# Tuning a nanobody against a WXG100 protein

The target is a WXG100 family type VII secretion target from Actinomycetes, possibly a single domain of the full protein. The binding site lies along its helices.

Target sequence: MAFKGADTDQLRQLASKLNNESSTINGIISQLNSAVSSVNWQGPDATRFKSDWTSTHVPALKNVASALSTASAAATKNASEQDSASG

Starting nanobody sequence: QVQLVESGGGLVQAGGSLRLSCAASGRTSGIYPMGWYRQAPGKQRELVAAITSDGGTVYGDFVKGRFTISRGNAKNTVYLQMNSLSVEDTAVYYCAADNVDYDPDLLYYDKLWDYWGQGTQVTVSS

In silico complex, binder last:
Amino acid sequence: MAFKGADTDQLRQLASKLNNESSTINGIISQLNSAVSSVNWQGPDATRFKSDWTSTHVPALKNVASALSTASAAATKNASEQDSASG
Amino acid sequence: QVQLVESGGGLVQAGGSLRLSCAASGRTSGIYPMGWYRQAPGKQRELVAAITSDGGTVYGDFVKGRFTISRGNAKNTVYLQMNSLSVEDTAVYYCAADNVDYDPDLLYYDKLWDYWGQGTQVTVSS
């Protein structure tokens, strides 16, 4: 096989890994949501923490998962473009 | 991206009932909690009811047992059965959803919801 500038099987394996790790981040968010909920903690500090948790920290974690998903899509697109260009 | 479309709103007589529906479309495989909020003119948006992926529910204090949230079999549709309506229930009702799961006590924090519908008007006449 002639080299195509990239090994498209390896690009698709990278895309699969990135997508799996995006899902892992979402699972971590859900586990942390449960941990935050289960703490026996009351009062204004608890309310402020849970407000910050849902409004700031969870969105930051979601941005990481989204970046991994976007990188996965880019790897898949590059693999597909290499296959098409080779035809 | 998830799109939420509400239906079932309208004009209803005090003491009457309505059933609201909300359908999610797009990338619905990651829809976990869903819920209903309402906003009357000049008021802040407030939680009506929410439901987790496991079926746990929360209700706003004003509901007092009159409303019931439920979820369709495919989990991308949510319903709100509204009974014993009064003029104070007049508002635009919004569907909300998110792509990660929460336990019920966190569903009261309205900033958690990434996806919102356009709203459906409920008007209760005396």

The site includes target I29, S30, N33 and S37 and, further along the chain, K50, T54 and K62. The 126-residue nanobody meets it through the CDR3 loop. Numbering is sequential along each chain and follows no antibody scheme. All structures and binding effects here, however plausible, are computed rather than measured.

Each round changes the best design so far, and only improvements are carried forward.

## Round 1

Problem: Binder Y102 rests on target N33, D105 bonds with target S37 and K50, and Y109 lies against target K50, S51 and T54. How do Y102F, D105E and Y109V affect the favorability of binding?

Solution: It is predicted to go down. No reliable pose emerges. Valine may be too short to cover the surface Y109 occupies, though the three changes cannot be separated.

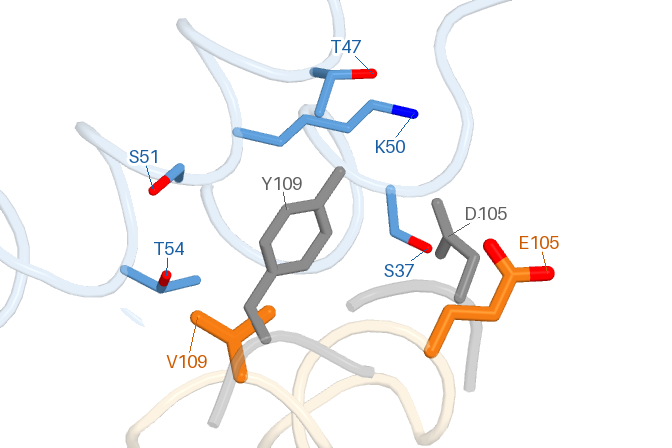
Y109V and D105E near target S37, K50 and T54, with old side chains gray, new ones orange and target residues blue. Dashes in these pictures mark polar contacts in a single prediction; some don't hold up in repeat predictions, and the text doesn't count them.

## Round 2

Problem: Binder D103 hydrogen-bonds to target S34 and touches S37, while L106 sits against target N33 and K50. Would you expect D103H and L106S to help engagement?

Solution: No, predicted engagement is about the same. The pose shifts, with H103 against target S37 and S106 lacking a steady partner. New hydrogen bonds from binder Y102 and the L112 backbone to target K62 may offset the losses.

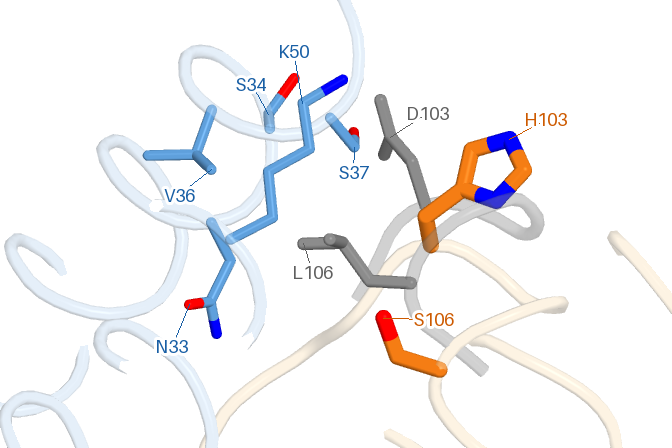
L106S and D103H beside target N33, S34, S37 and K50.

## Round 3

Problem: Binder D105 forms a salt bridge with target K50, which binder Y109 also touches. Is the D105E, Y109S variant going to bind worse?

Solution: Yes, worse binding is predicted, and the pose is uncertain. As in round 1, a small residue at 109 may give up useful packing, but both rounds also contain D105E.

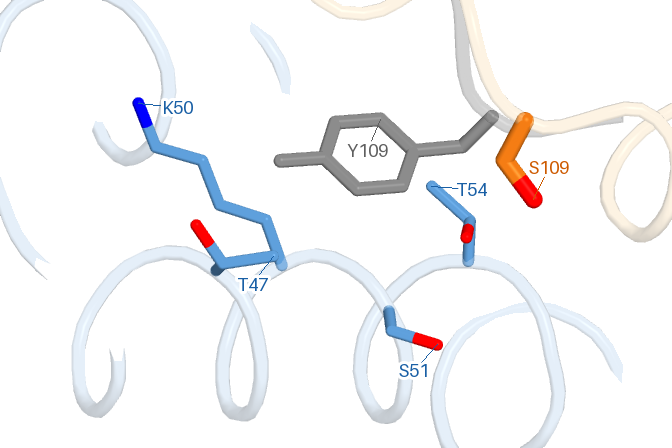
Y109S, laid onto the earlier pose, near target K50, S51 and T54.

## Round 4

Problem: Binder V100 nestles against target I29 and K62, and binder D114 pairs with that lysine. Do V100L and D114K strengthen binding?

Solution: No, modelled binding gets far weaker, with no dependable pose. Reversing the charge probably turns attraction to K62 into repulsion, and leucine may crowd the space that valine fills.

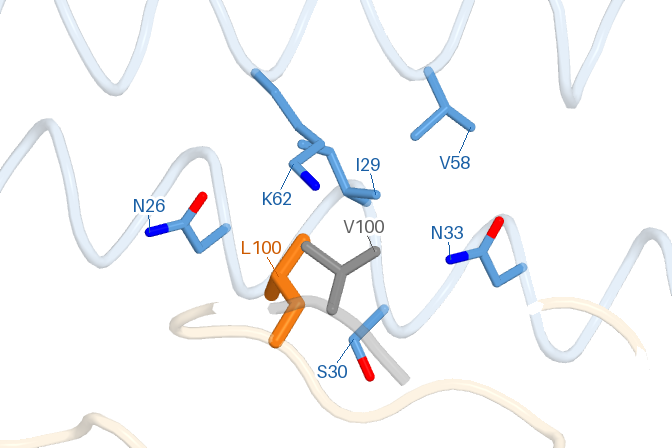
V100L among target N26, I29, S30 and K62.

## Round 5

Problem: Binder V100 touches target I29 and K62, and D103 hydrogen-bonds to target S34. How do V100A and D103Y alter the interaction?

Solution: The predicted interaction is diminished, and the binder cannot be placed with confidence. Alanine may leave a gap beside I29, or tyrosine may be too bulky near S34.

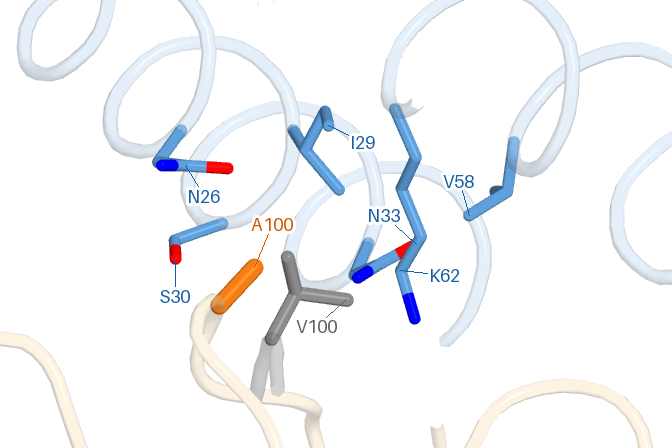
V100A facing target I29, S30 and K62.

## Round 6

Problem: Binder D98, early in CDR3, makes a salt bridge with target K62. How is the favorability of binding affected by D98W?

Solution: It goes down sharply in the prediction, and no trustworthy pose remains. This lone change shows that the position matters. The likely cost is the lost charge pair, perhaps compounded by the bulk of tryptophan.

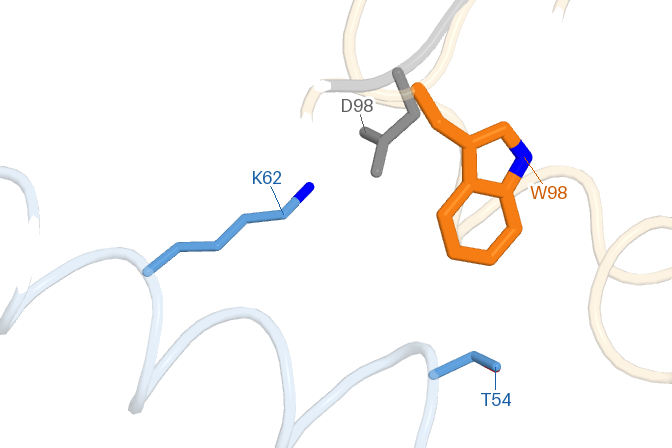
D98W, laid onto the earlier pose, with target T54 and K62.

## Round 7

Problem: Binder L106 contacts target N33 and K50, and K111 leans on target S55. Would you expect L106Y and K111Q to help engagement?

Solution: Yes, they are predicted to help, and both are carried forward. Y106 lies against target N33, W53 and T54 and hydrogen-bonds to S37 and the N33 backbone, while Q111 only grazes T54 and S55. Binder Y102 replaces N99 in bonding to target K62. Tyrosine's ring and hydroxyl plausibly suit this partly aromatic, partly polar patch, though neither change is tested alone.

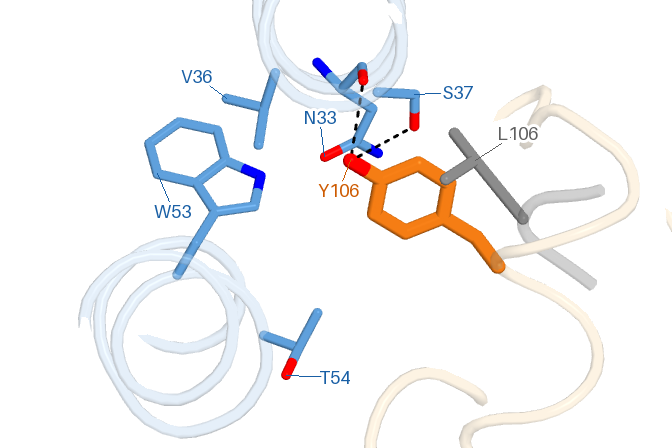
L106Y near target N33, S37, W53 and T54, with the old binder laid onto the new pose.

## Round 8

Problem: Binder N99 skims target N26, Y106 spans target N33 and W53, and Q111 brushes target T54 and S55. Is the N99F, Y106L, Q111K variant going to bind worse?

Solution: No, it is predicted to bind about equally and is not kept. L106 touches target N33, V36, K50 and T54, K111 hardly reaches T54, and F99 has no lasting contact. Leucine evidently can serve at 106, but the contacts do not explain why undoing round 7 costs so little alongside N99F.

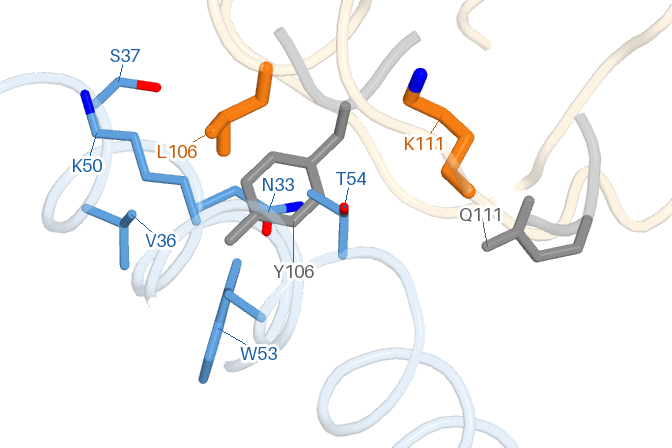
Y106L and Q111K near target N33, V36, K50 and T54, with the old binder laid onto the new pose.

## Round 9

Problem: Binder D98 pairs with target K62, and V100 now sits among target N26, I29 and S30. Do D98S and V100Y strengthen binding?

Solution: No, computed binding gets much weaker, without a reliable pose. Serine cannot supply the negative charge, and tyrosine may not fit so close to the helix. Either could be responsible.

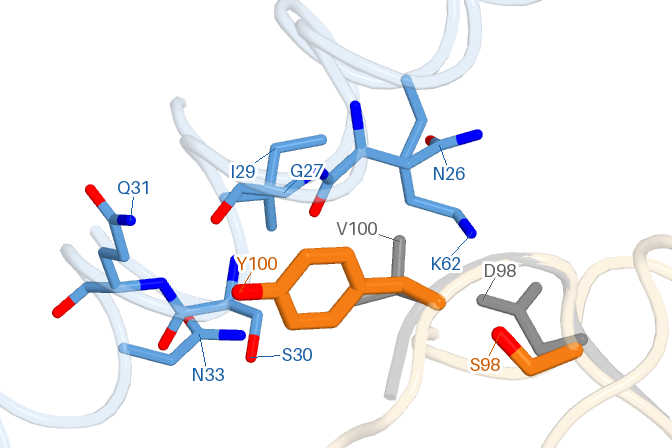
V100Y and D98S, laid onto the earlier pose, near target N26, I29, S30 and K62.

## Round 10

Problem: Binder V100 rests on target I29, Y106 on target W53, and D114 pairs with target K62. How do V100I, Y106L and D114Q alter the interaction?

Solution: The predicted interaction is greatly diminished, and the pose is unresolved. Since round 8 tolerates leucine at 106, suspicion falls on the lost charge at 114 or the extra carbon at 100.

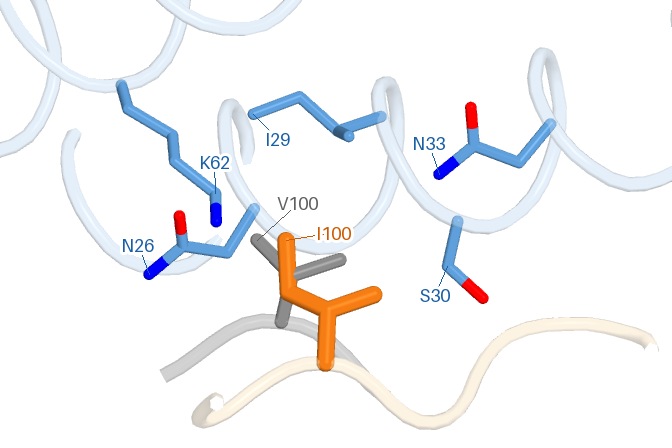
V100I beside target N26, I29, S30 and K62.

## Round 11

Problem: Binder Y102 hydrogen-bonds to target K62, and D103 to target S34. How do Y102V and D103W affect the favorability of binding?

Solution: It is predicted to fall steeply, leaving no convincing pose. Valine cannot make tyrosine's hydrogen bond, and tryptophan may be too large for position 103.

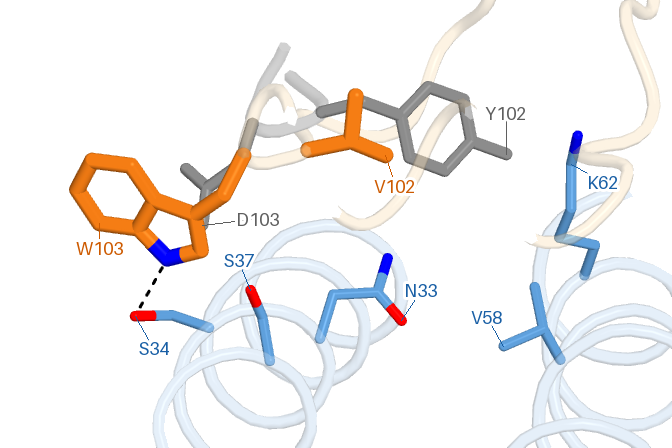
D103W and Y102V near target N33, S34, S37 and K62.

## Round 12

Problem: Binder S29, in CDR1, has no regular contact with the target. Would you expect S29F to help engagement?

Solution: No, it is predicted to hinder engagement severely. F29 also stays off the target, yet CDR3 contacts rearrange, with binder Y106 losing target N33. An indirect effect on loop shape is possible, but the contacts do not account for so large a drop.

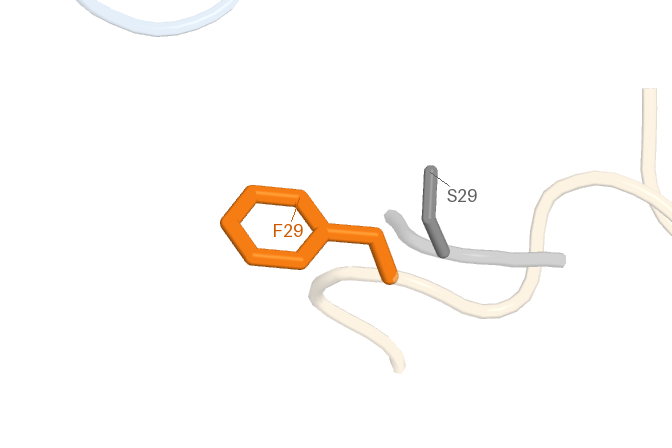
S29F, with no target residue near enough to draw.

## Round 13

Problem: Binder Y102 forms a hydrogen bond with target K62. Is the Y102W variant going to bind worse?

Solution: Yes, it is expected to bind worse. W102 settles against target I29, N33 and V58, but the K62 bond disappears and binder L112 loses target V58. The larger ring's packing apparently fails to repay what it displaces.

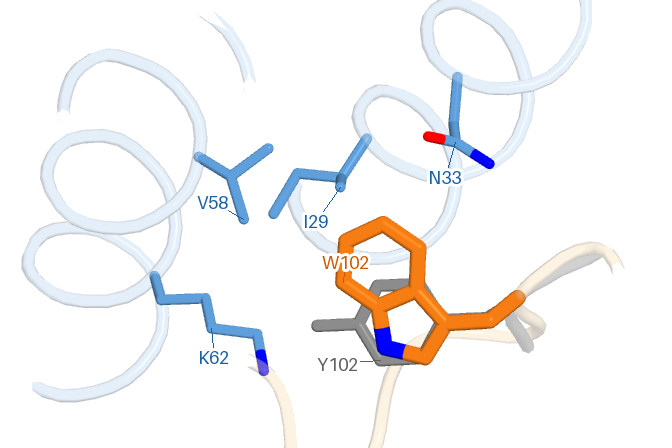
Y102W among target I29, N33, V58 and K62.

## Round 14

Problem: Binder L112 lies against target V58 and P59. Does L112E strengthen binding?

Solution: No, predicted binding gets weaker. E112 makes only glancing contact with target K62, and binder Y106 loses target N33. A carboxylate is probably a poor substitute for leucine on this nonpolar patch, even with a lysine nearby.

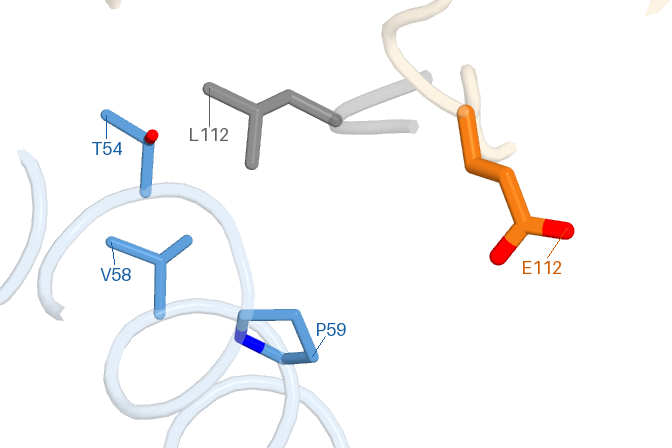
L112E beside target T54, V58 and P59.

## Round 15

Problem: Binder Y109 rests on target T54, while Q111 skims target T54 and S55. How do Y109R and Q111H alter the interaction?

Solution: The modelled interaction is greatly diminished, with no settled pose. Charged arginine may pack poorly against threonine, although histidine could share the blame.

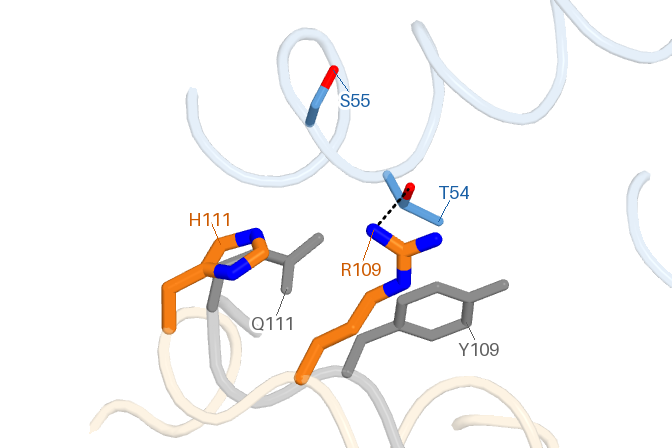
Y109R and Q111H near target T54 and S55.

## Round 16

Problem: Binder D114, late in CDR3, forms a salt bridge with target K62. How is the favorability of binding affected by D114Y?

Solution: It goes down in the prediction. Y114 touches and hydrogen-bonds to target S66 instead. That neutral contact appears to be worth less than the charge pair it replaces.

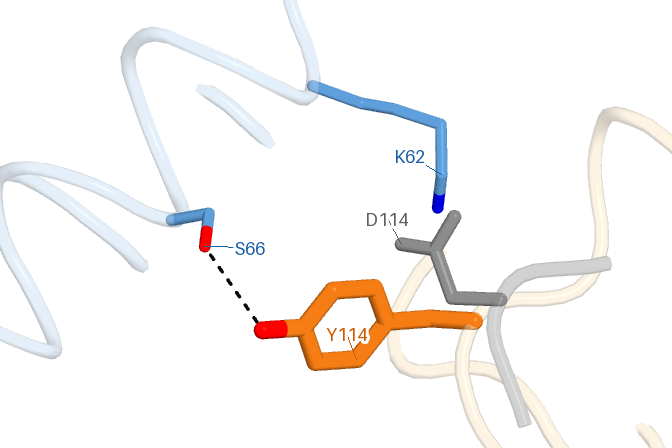
D114Y with target K62 and S66.

## Round 17

Problem: Binder Y106 contacts target N33, S37, W53 and T54, Y109 also meets T54, and D114 pairs with target K62. Would you expect Y106L, Y109L and D114E to help engagement?

Solution: No, they are predicted to hinder it. In a shifted pose, L106 just reaches T54, L109 has no steady partner and E114 only brushes K62. The salt bridge may depend on aspartate's length as well as its charge, though the leucines could also move the loop.

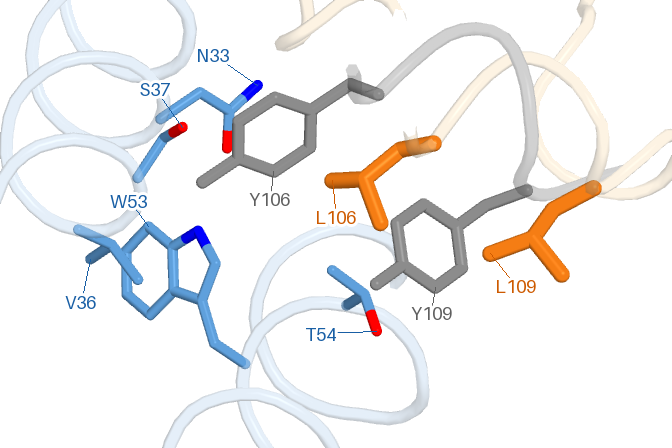
Y106L and Y109L near target N33, S37, W53 and T54.

## Round 18

Problem: In the best design so far, binder D105 no longer has a steady target contact. Is the D105E variant going to bind worse?

Solution: No, it is predicted to bind better, and the change is kept. E105 hydrogen-bonds to target S37, probably thanks to its longer reach. The losses in rounds 1 and 3 may therefore reflect the accompanying changes or the earlier loop sequence.

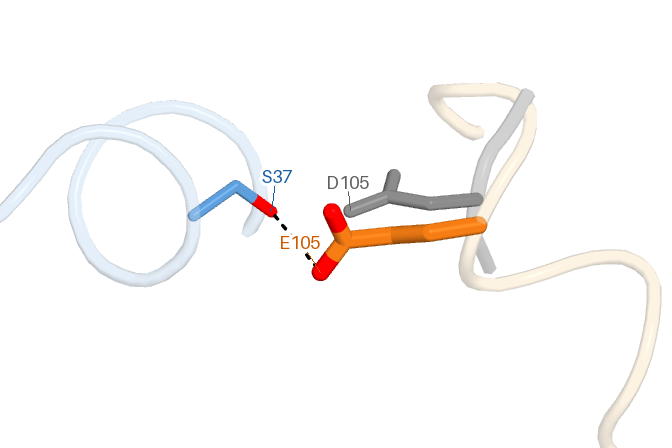
D105E beside target S37.

## Round 19

Problem: Binder Y32, in CDR1, has no stable target contact, D103 hydrogen-bonds to target S34, and Y109 touches target T54. Do Y32K, D103P and Y109L strengthen binding?

Solution: Yes, predicted binding strengthens, and all three are kept. P103 sits against target N33 and S37, L109 retains T54, and K32 finds no steady partner. The binder's D101 backbone regains its bond to target N33, while Y106 loses its hydrogen bonds. Proline may stiffen the loop in a helpful shape, but no single change can be credited.

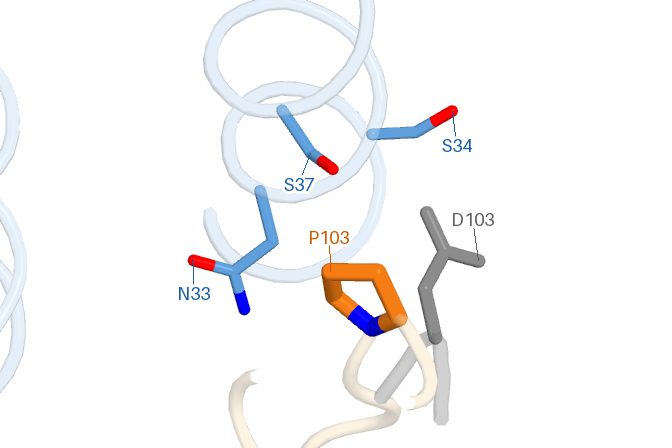
D103P next to target N33, S34 and S37.

## What this target wants from a binder

The best design overall comes from round 19 and carries Y32K, D103P, D105E, L106Y, Y109L and K111Q. It is predicted to bind far better than the starting nanobody, with moderate confidence in the modelled interface.

Final sequence: QVQLVESGGGLVQAGGSLRLSCAASGRTSGIKPMGWYRQAPGKQRELVAAITSDGGTVYGDFVKGRFTISRGNAKNTVYLQMNSLSVEDTAVYYCAADNVDYPPEYLYLDQLWDYWGQGTQVTVSS

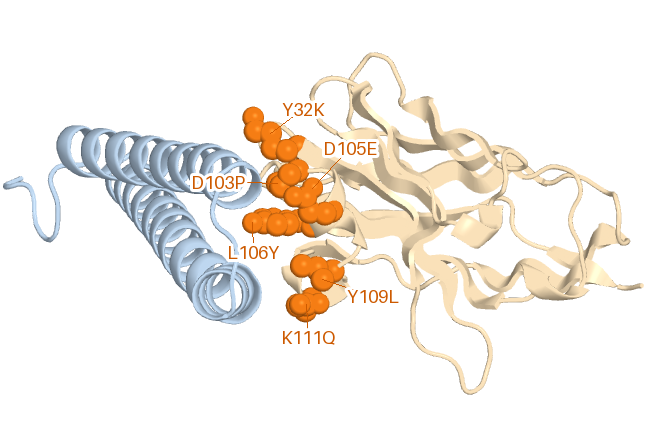
The final complex, with the target pale blue, the binder pale orange and side chains that differ from the start as orange spheres.

The predictions favor a CDR3 that surrounds target K62, with aspartates at binder 98 and 114 for salt bridges and tyrosine at 102 for a hydrogen bond. They also favor modest nonpolar side chains: L112 against target V58, and V100 against target N26, I29 and S30. Every replacement of V100 fares worse, though always alongside other changes.

Around target N33 and S37, the favored combination is binder D101 bonding through its backbone, proline at 103 and glutamate at 105. Tyrosine at binder 106 extends the packing to target W53, although leucine can be tolerated, and leucine or tyrosine at 109 covers target T54.

The predictions argue against replacing either aspartate at K62, or placing tryptophan at binder 102, glutamate at 112 or phenylalanine at 29, even though that last position is off the interface. Less certainly, since these changes come in combinations, they discourage large aromatics at 103 and small or charged side chains at 109.